The target is ribonuclease VapC from a Chthoniobacterales bacterium.

Target sequence: MSAILLDTGPLVALLDASDSSHAFVQKQLGDLKGRVVTTAAIVTEAMFLLHDLRSGPDRLVRFLEDLQTEIAEVFDSRSLQVAASLMERYRDTPMDFADATLVMLAERLNCPDILTLDERGFRTFRYGRNRRFRLVLQD

Starting binder sequence: SELEDSVAYIADRVETLLKKHGAAGSPDPLKALEALEKLGKEIEARVARTLRKQAAVDKDDDGDDDEKRKKVEREADDLRLELAIVKYRLNLLD

Predicted complex (target, then binder):
Amino acid sequence: MSAILLDTGPLVALLDASDSSHAFVQKQLGDLKGRVVTTAAIVTEAMFLLHDLRSGPDRLVRFLEDLQTEIAEVFDSRSLQVAASLMERYRDTPMDFADATLVMLAERLNCPDILTLDERGFRTFRYGRNRRFRLVLQD
Amino acid sequence: SELEDSVAYIADRVETLLKKHGAAGSPDPLKALEALEKLGKEIEARVARTLRKQAAVDKDDDGDDDEKRKKVEREADDLRLELAIVKYRLNLLD
Repeated sequence: MSAILLDTGPLVALLDASDSSHAFVQKQLGDLKGRVVTTAAIVTEAMFLLHDLRSGPDRLVRFLEDLQTEIAEVFDSRSLQVAASLMERYRDTPMDFADATLVMLAERLNCPDILTLDERGFRTFRYGRNRRFRLVLQD
Repeated sequence: SELEDSVAYIADRVETLLKKHGAAGSPDPLKALEALEKLGKEIEARVARTLRKQAAVDKDDDGDDDEKRKKVEREADDLRLELAIVKYRLNLLD
């Protein structure tokens, strides 16, 4: 089963009904084909953005469980420099740390497919041997 | 097994959603899924009618009616998300 990387944007959009992308992402969730994988940095960012919603953190946990989401370890003390180097390489886009962890995960899994609302960012970012991301959300 | 666990999860979730919305369940998983999809369409139609009524009588603000509309919209939205999750979990079985 192929993997789909999960970014913060779609996760927040699905769980906050007032988000401007809520319906756009919700319509496409049932059509996803592949196991959803993300990183602890993405979950941390989503928890921060959802903490003000009623039951936001609980709903996030429930949602990740319902999708059987894998939260992958992408770096340790030896490889943390890879994330810093990516952020410097893409300083003009820019790339935040959570984005960098997704690029590292894409390389580890050789996975091009990403669920993101940041089209400009992920059309610019490359992983592995200069490979392009495939943005799963259409239109 | 993981397959048996996933099927049981989907079956239990569909049954729970049908009961929550007062719809008849079925021991046949395919018929239960069909009933859930039909329920979703019926709720969407109810939301659409509610929104049309609000737009047509966009005058006298009855706070009770506005709160009922928001509740129906929240219920429809919650069901849309649950249906999307069920569809996704079914895709993992293929």

All structures and binding outcomes described here are computed predictions, not measurements.

The first mutant changes the binder from Y to F at position 9, L to N at position 81 and R to K at position 89. Its affinity is estimated to be far lower than that of its parent, the starting design. In the parent, Y9 hydrogen-bonds to target D66, R89 bonds to that residue's backbone, and L81 grazes target L14, Q26, L29 and F63. Losing a hydroxyl and placing an amide beside a largely hydrophobic patch could both be costly, but no reliable complex emerges to show which matters.

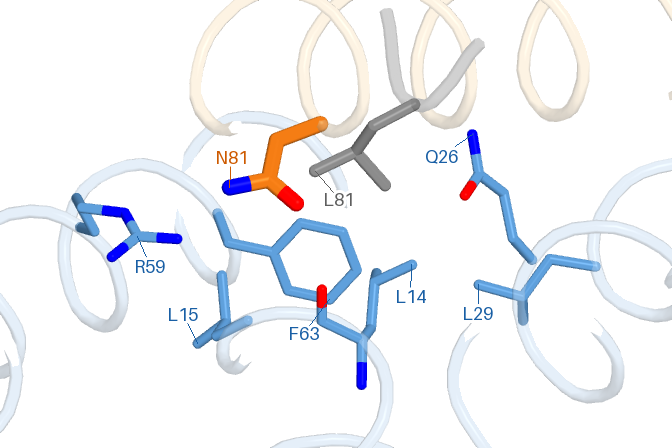
L to N at position 81 near target L14, L29 and F63, with the old side chain gray, the new one orange and target residues blue. Here and below, any dashes link polar atoms that lie close in one sampled model; a bond that most other predictions lack is treated as absent in the text.

The second mutant carries Y to H at position 9, D to Q at position 77 and L to Y at position 81, and is predicted to bind more readily. H9 has no lasting contact, while Q77, on the third helix, keeps a hydrogen bond to target Q26 but loses target H22. One turn along, Y81 packs against target L29 and F63 and hydrogen-bonds to target D66, as Y9 did before. A ring with a polar tip seems well suited to a hydrophobic patch edged by an acid, although no mutation is isolated here. This mutant becomes the parent.

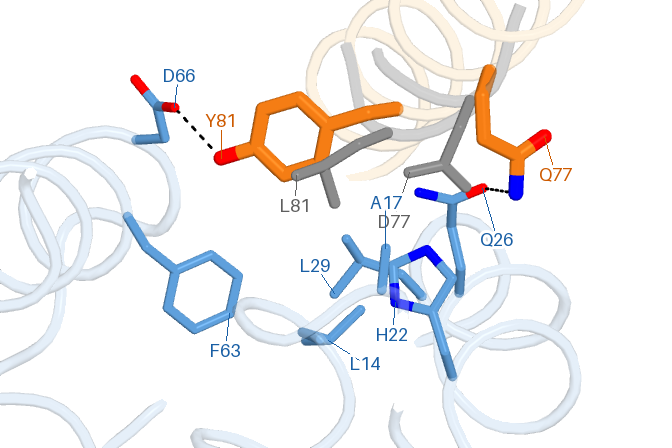
L to Y at position 81 and D to Q at position 77, with target H22, Q26, L29, F63 and D66.

Benchmarked against this parent, a mutant with R to G at position 89, N to K at position 91 and L to I at position 92 ranks far lower for predicted binding. No dependable pose is found. In the parent, N91 hydrogen-bonds to the backbone of target G30 and L32, and L92 rests on target M1. Lysine may be too long to reproduce those bonds, and glycine may loosen the end of the helix. The parent is retained.

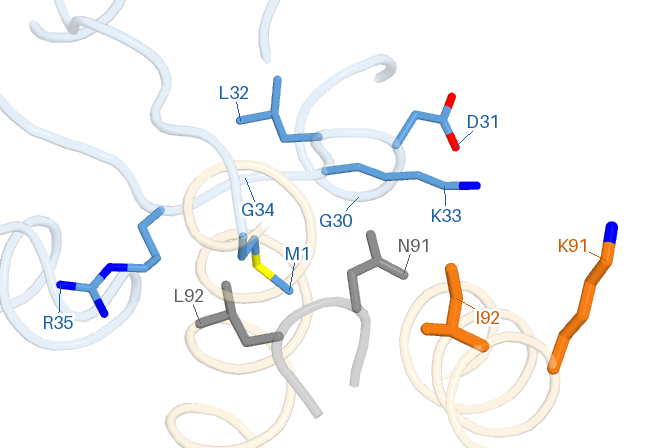
N to K at position 91 and L to I at position 92, overlaid on the parent's pose near target M1, G30 and L32.

Next, D to E at position 78, Y to F at position 88 and L to N at position 92 are examined together. Predicted binding is diminished, and the parent stands. Position 78 makes no stable contact in either form. F88 still packs against target L32, V36 and L67 but lacks the hydroxyl that bonded to the backbone of target G34. N92 gives up target M1 for backbone bonds to target L32 and G34. These bonds and a new salt bridge from binder R13 to target D66 apparently fail to offset the losses.

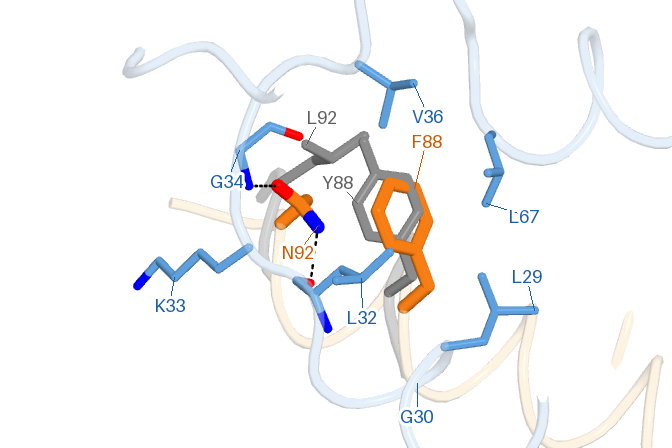
Y to F at position 88 and L to N at position 92, with target L32, G34, V36 and L67.

After Q to L at position 77, N to D at position 91 and L to I at position 92, the binder is expected to hold the target far more loosely than the parent does. The modelled placement is uncertain, so any explanation rests on chemistry. Leucine cannot maintain the side-chain hydrogen bond to target Q26, and aspartate, though shaped like asparagine, cannot donate to backbone carbonyls. The mutations are discarded.

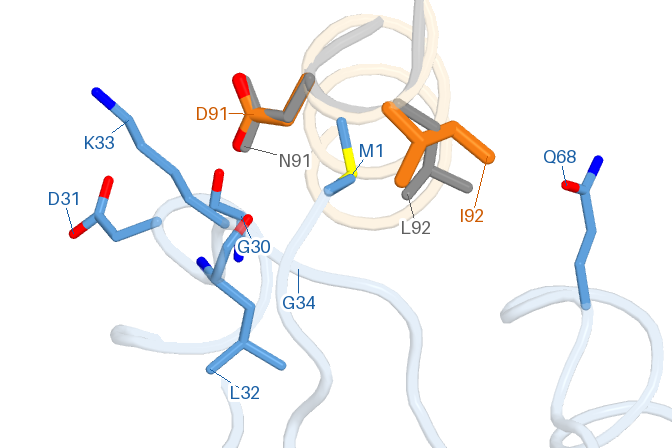
N to D at position 91 and L to I at position 92, overlaid on the parent's pose near target M1, G30, L32 and K33.

With R to Y at position 89 alone, affinity is estimated to be lower than the parent's. R89 only brushes target D66 and Q68, whereas Y89 lies against target Q26 in a shifted pose. Binder Y81 loses target L29, and binder K87 and N91 lose contacts with target G30. The new packing appears to cost more than it supplies, and arginine stays.

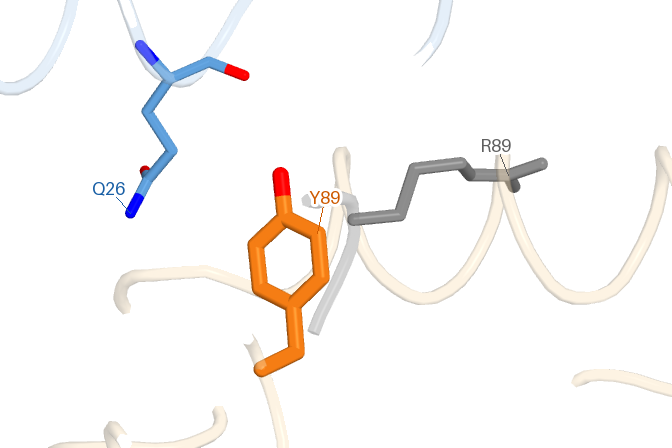
R to Y at position 89 beside target Q26, with the parent overlaid on the mutant's pose.

Given R to Q at position 89, the binder is predicted to engage the target less readily. Q89 forms a hydrogen bond to the backbone of target D66, while binder Y81 again loses target L29. Arginine is kept, although its sparse contacts do not explain the preference. Its positive charge near target D66 may help, since both neutral replacements fare worse.

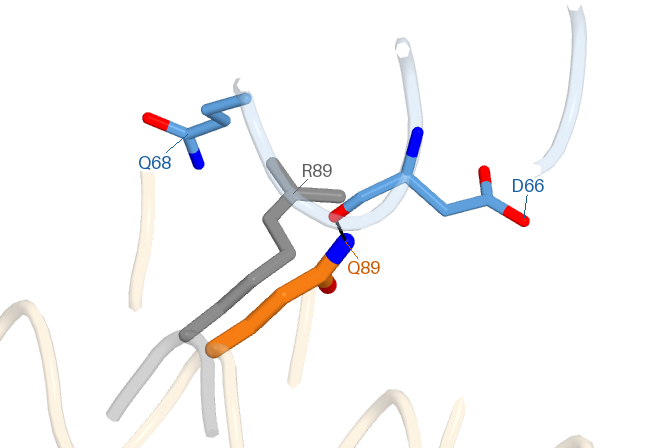
R to Q at position 89, with target D66 and Q68.

Set against the parent, the mutant with Y to W at position 88 ranks far lower for predicted binding, and it yields no credible complex. Y88 combines packing on target L32, V36 and L67 with a bond to the backbone of target G34. The broader indole probably fits this site poorly and cannot put a donor where the hydroxyl was. Tyrosine remains.

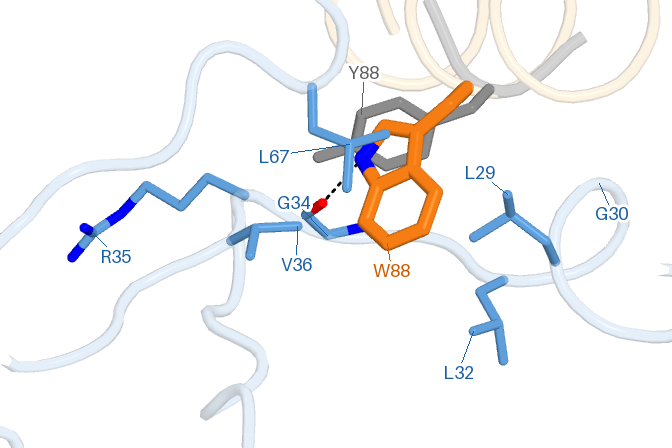
Y to W at position 88, with target L32, G34, V36 and L67.

When R to K at position 80 is examined, predicted binding is essentially unaffected. Both side chains only skim target Q26, so exchanging one long, positive residue for another at this peripheral site plausibly matters little. The parent is unchanged.

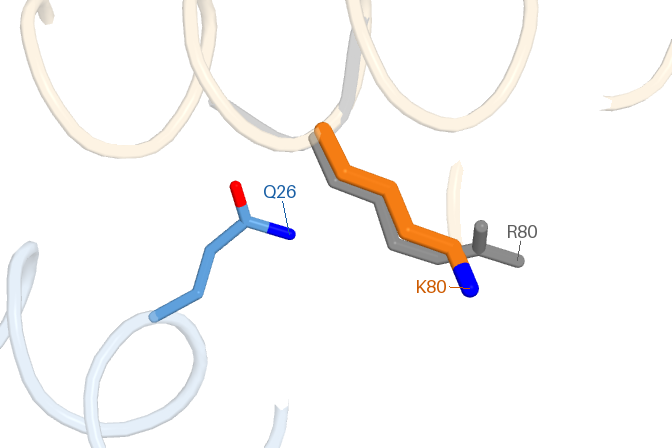
R to K at position 80, with target Q26.

After N to W at position 91, the modelled grip on the target is far looser than the parent's, and no convincing pose results. The small amide of N91 bonds to the backbone of target G30 and L32 while lying against target K33. A bulky ring is unlikely to match that close polar fit. This single mutation supports a specific role for asparagine, which is retained.

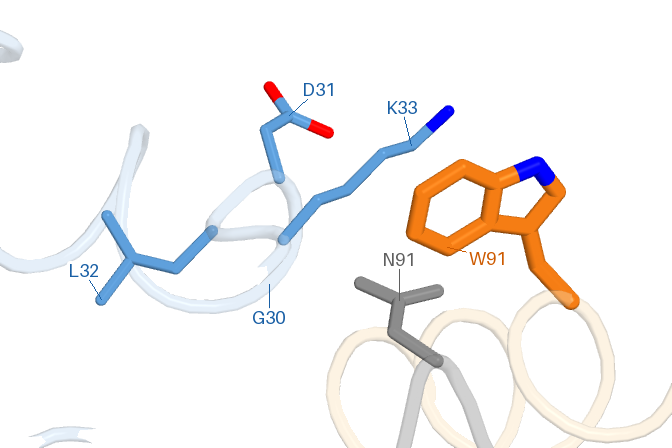
N to W at position 91, overlaid on the parent's pose near target G30, D31, L32 and K33.

For Y to I at position 81, affinity is estimated to be far lower than the parent's, with no trustworthy placement on the target. Isoleucine lacks both the ring that covers target L29 and F63 and the hydroxyl that reaches target D66. Because the starting design does dock with leucine here, albeit with other residues differing, isoleucine's branching near the backbone may be an added burden. Y81 stays.

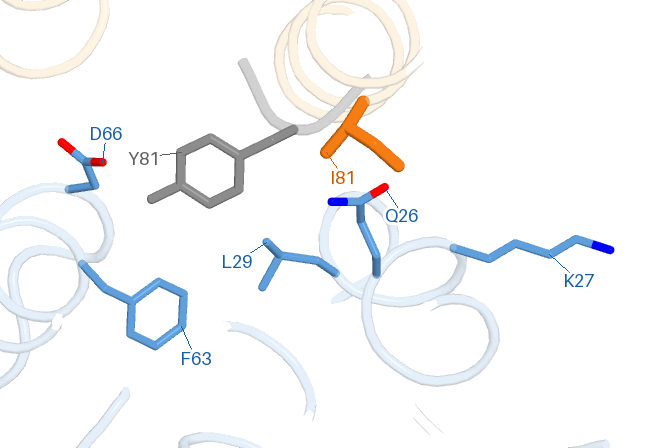
Y to I at position 81, overlaid on the parent's pose near target L29, F63 and D66.

With Q to D at position 77, which restores the starting residue, the binder is predicted to bind more readily. Q77 bonded only to target Q26, whereas D77 hydrogen-bonds to target H22 and Q26, packs against the histidine and adds a bond involving the backbone with Q26. Binder Y81 also reaches target L14. The short carboxylate seems to anchor this part of the helix better, which suggests that the second mutant improved despite its glutamine. This mutant becomes the parent.

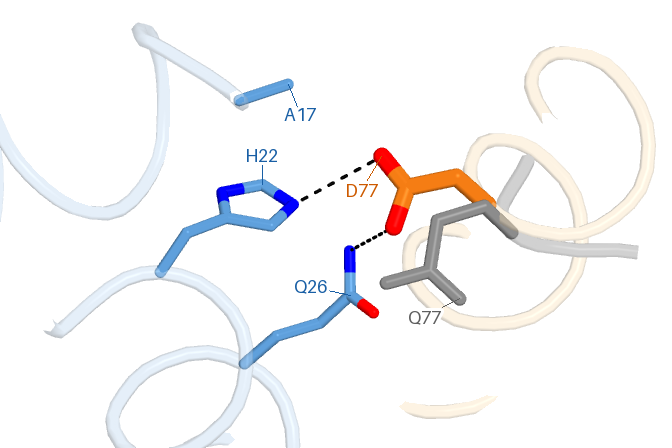
Q to D at position 77, with target A17, H22 and Q26.

Compared with the new parent, the mutant with A to S at position 84 ranks about equally for predicted binding. Serine preserves alanine's packing on target L29 and adds a hydrogen bond to the backbone of target Q26, while binder Y81 loses target L29. The gain and loss may cancel, and alanine is kept.

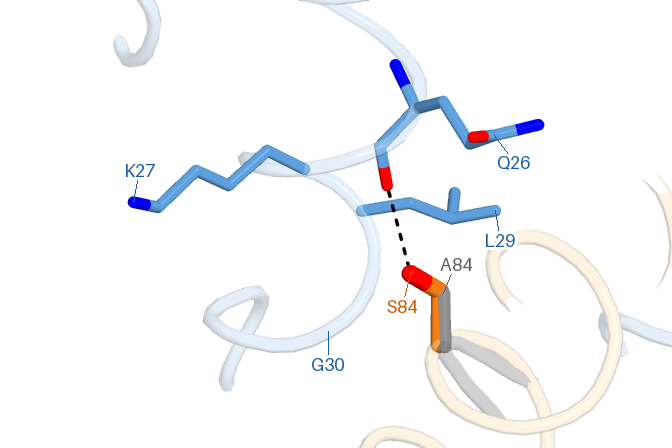
A to S at position 84, with target Q26, L29 and G30.

Y to L at position 88 is examined next, and predicted binding is greatly diminished. L88 packs against target L29, L32 and L67 but reaches neither V36 nor the G34 backbone. Binder Y81 also loses target L14, and binder I85 loses target L67. Hydrophobicity alone appears insufficient without tyrosine's length and hydroxyl, so the parent stands.

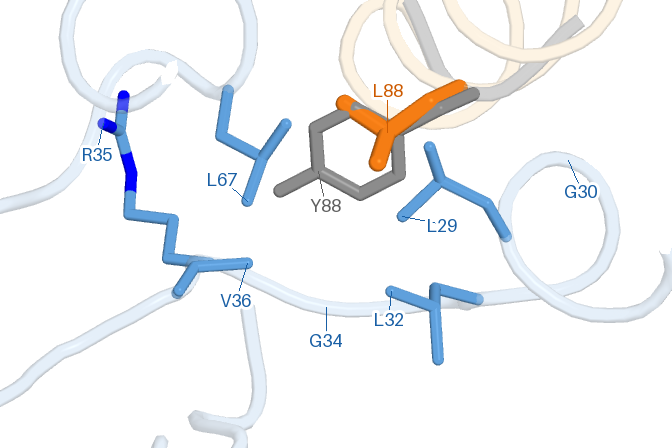
Y to L at position 88, with target L29, L32, G34, V36 and L67.

After E to A at position 34, Y to L at position 88 and L to N at position 92, the binder is expected to hold on far more loosely than the parent. Binder position 34, in the second helix, has no persistent target contact before or after. L88 retains only target L32, while N92 touches target M1 and bonds to the backbone of target G34. Supplying that bond from another position does not rescue the leucine substitution, and the mutant is set aside.

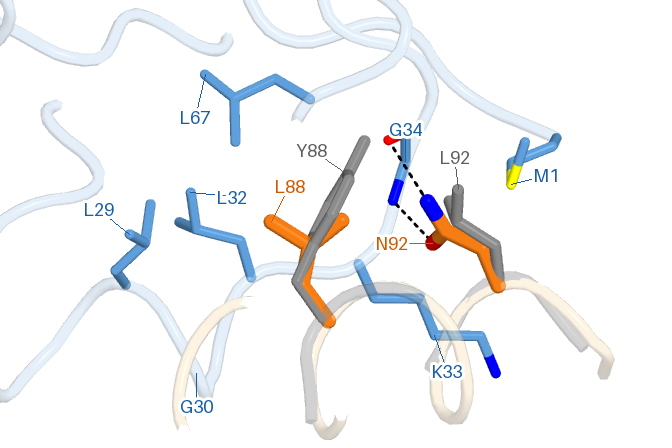
Y to L at position 88 and L to N at position 92, with target M1, L32 and G34.

For Y to F at position 88, N to Y at position 91 and L to I at position 92, affinity is estimated to be far lower than the parent's. No reliable pose is obtained. The mutations remove both the hydroxyl and the amide that bond to the target backbone between G30 and G34, a plausible cause, although their separate effects are unresolved. The parent is retained.

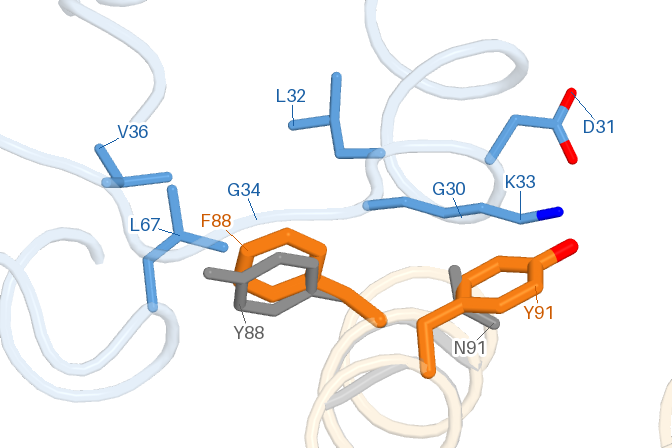
Y to F at position 88 and N to Y at position 91, overlaid on the parent's pose near target G30, L32, G34 and V36.

The best design is therefore the mutant that regained D77. It differs from the start by Y to H at position 9 and L to Y at position 81, has a confidently modelled interface, and is predicted to bind far better.

Final binder sequence: SELEDSVAHIADRVETLLKKHGAAGSPDPLKALEALEKLGKEIEARVARTLRKQAAVDKDDDGDDDEKRKKVEREADDLRYELAIVKYRLNLLD

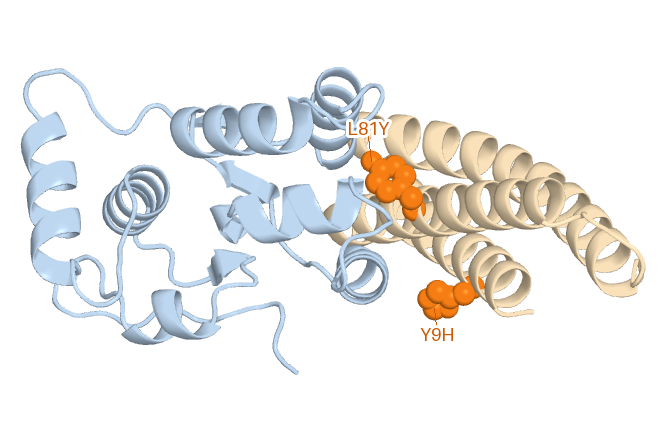
The final complex, with the target pale blue, the binder pale orange and the side chains that differ from the start as orange spheres.

Against this target, the predictions favor a binder whose third helix combines hydrophobic packing with well-placed hydrogen bonds. They favor aspartate at position 77 for target H22 and Q26, and tyrosine at 81 to cover target L14, L29 and F63 while bonding to D66. Tyrosine is also preferred at 88, where it packs on target L32, V36 and L67 and bonds to the G34 backbone, as is asparagine at 91 for the backbone of target G30 and L32. Binder A84, I85, K87 and L92 supply supporting packing, although the last three are never varied alone. Position 84 accepts either small residue tried, position 80 accepts lysine or arginine, and position 89 does best with arginine despite little contact. The predictions disfavor isoleucine at 81, leucine or tryptophan at 88, bulk at 91, and tyrosine or glutamine at 89, and they suggest that a new hydrogen bond is of little use when established packing is lost along with it.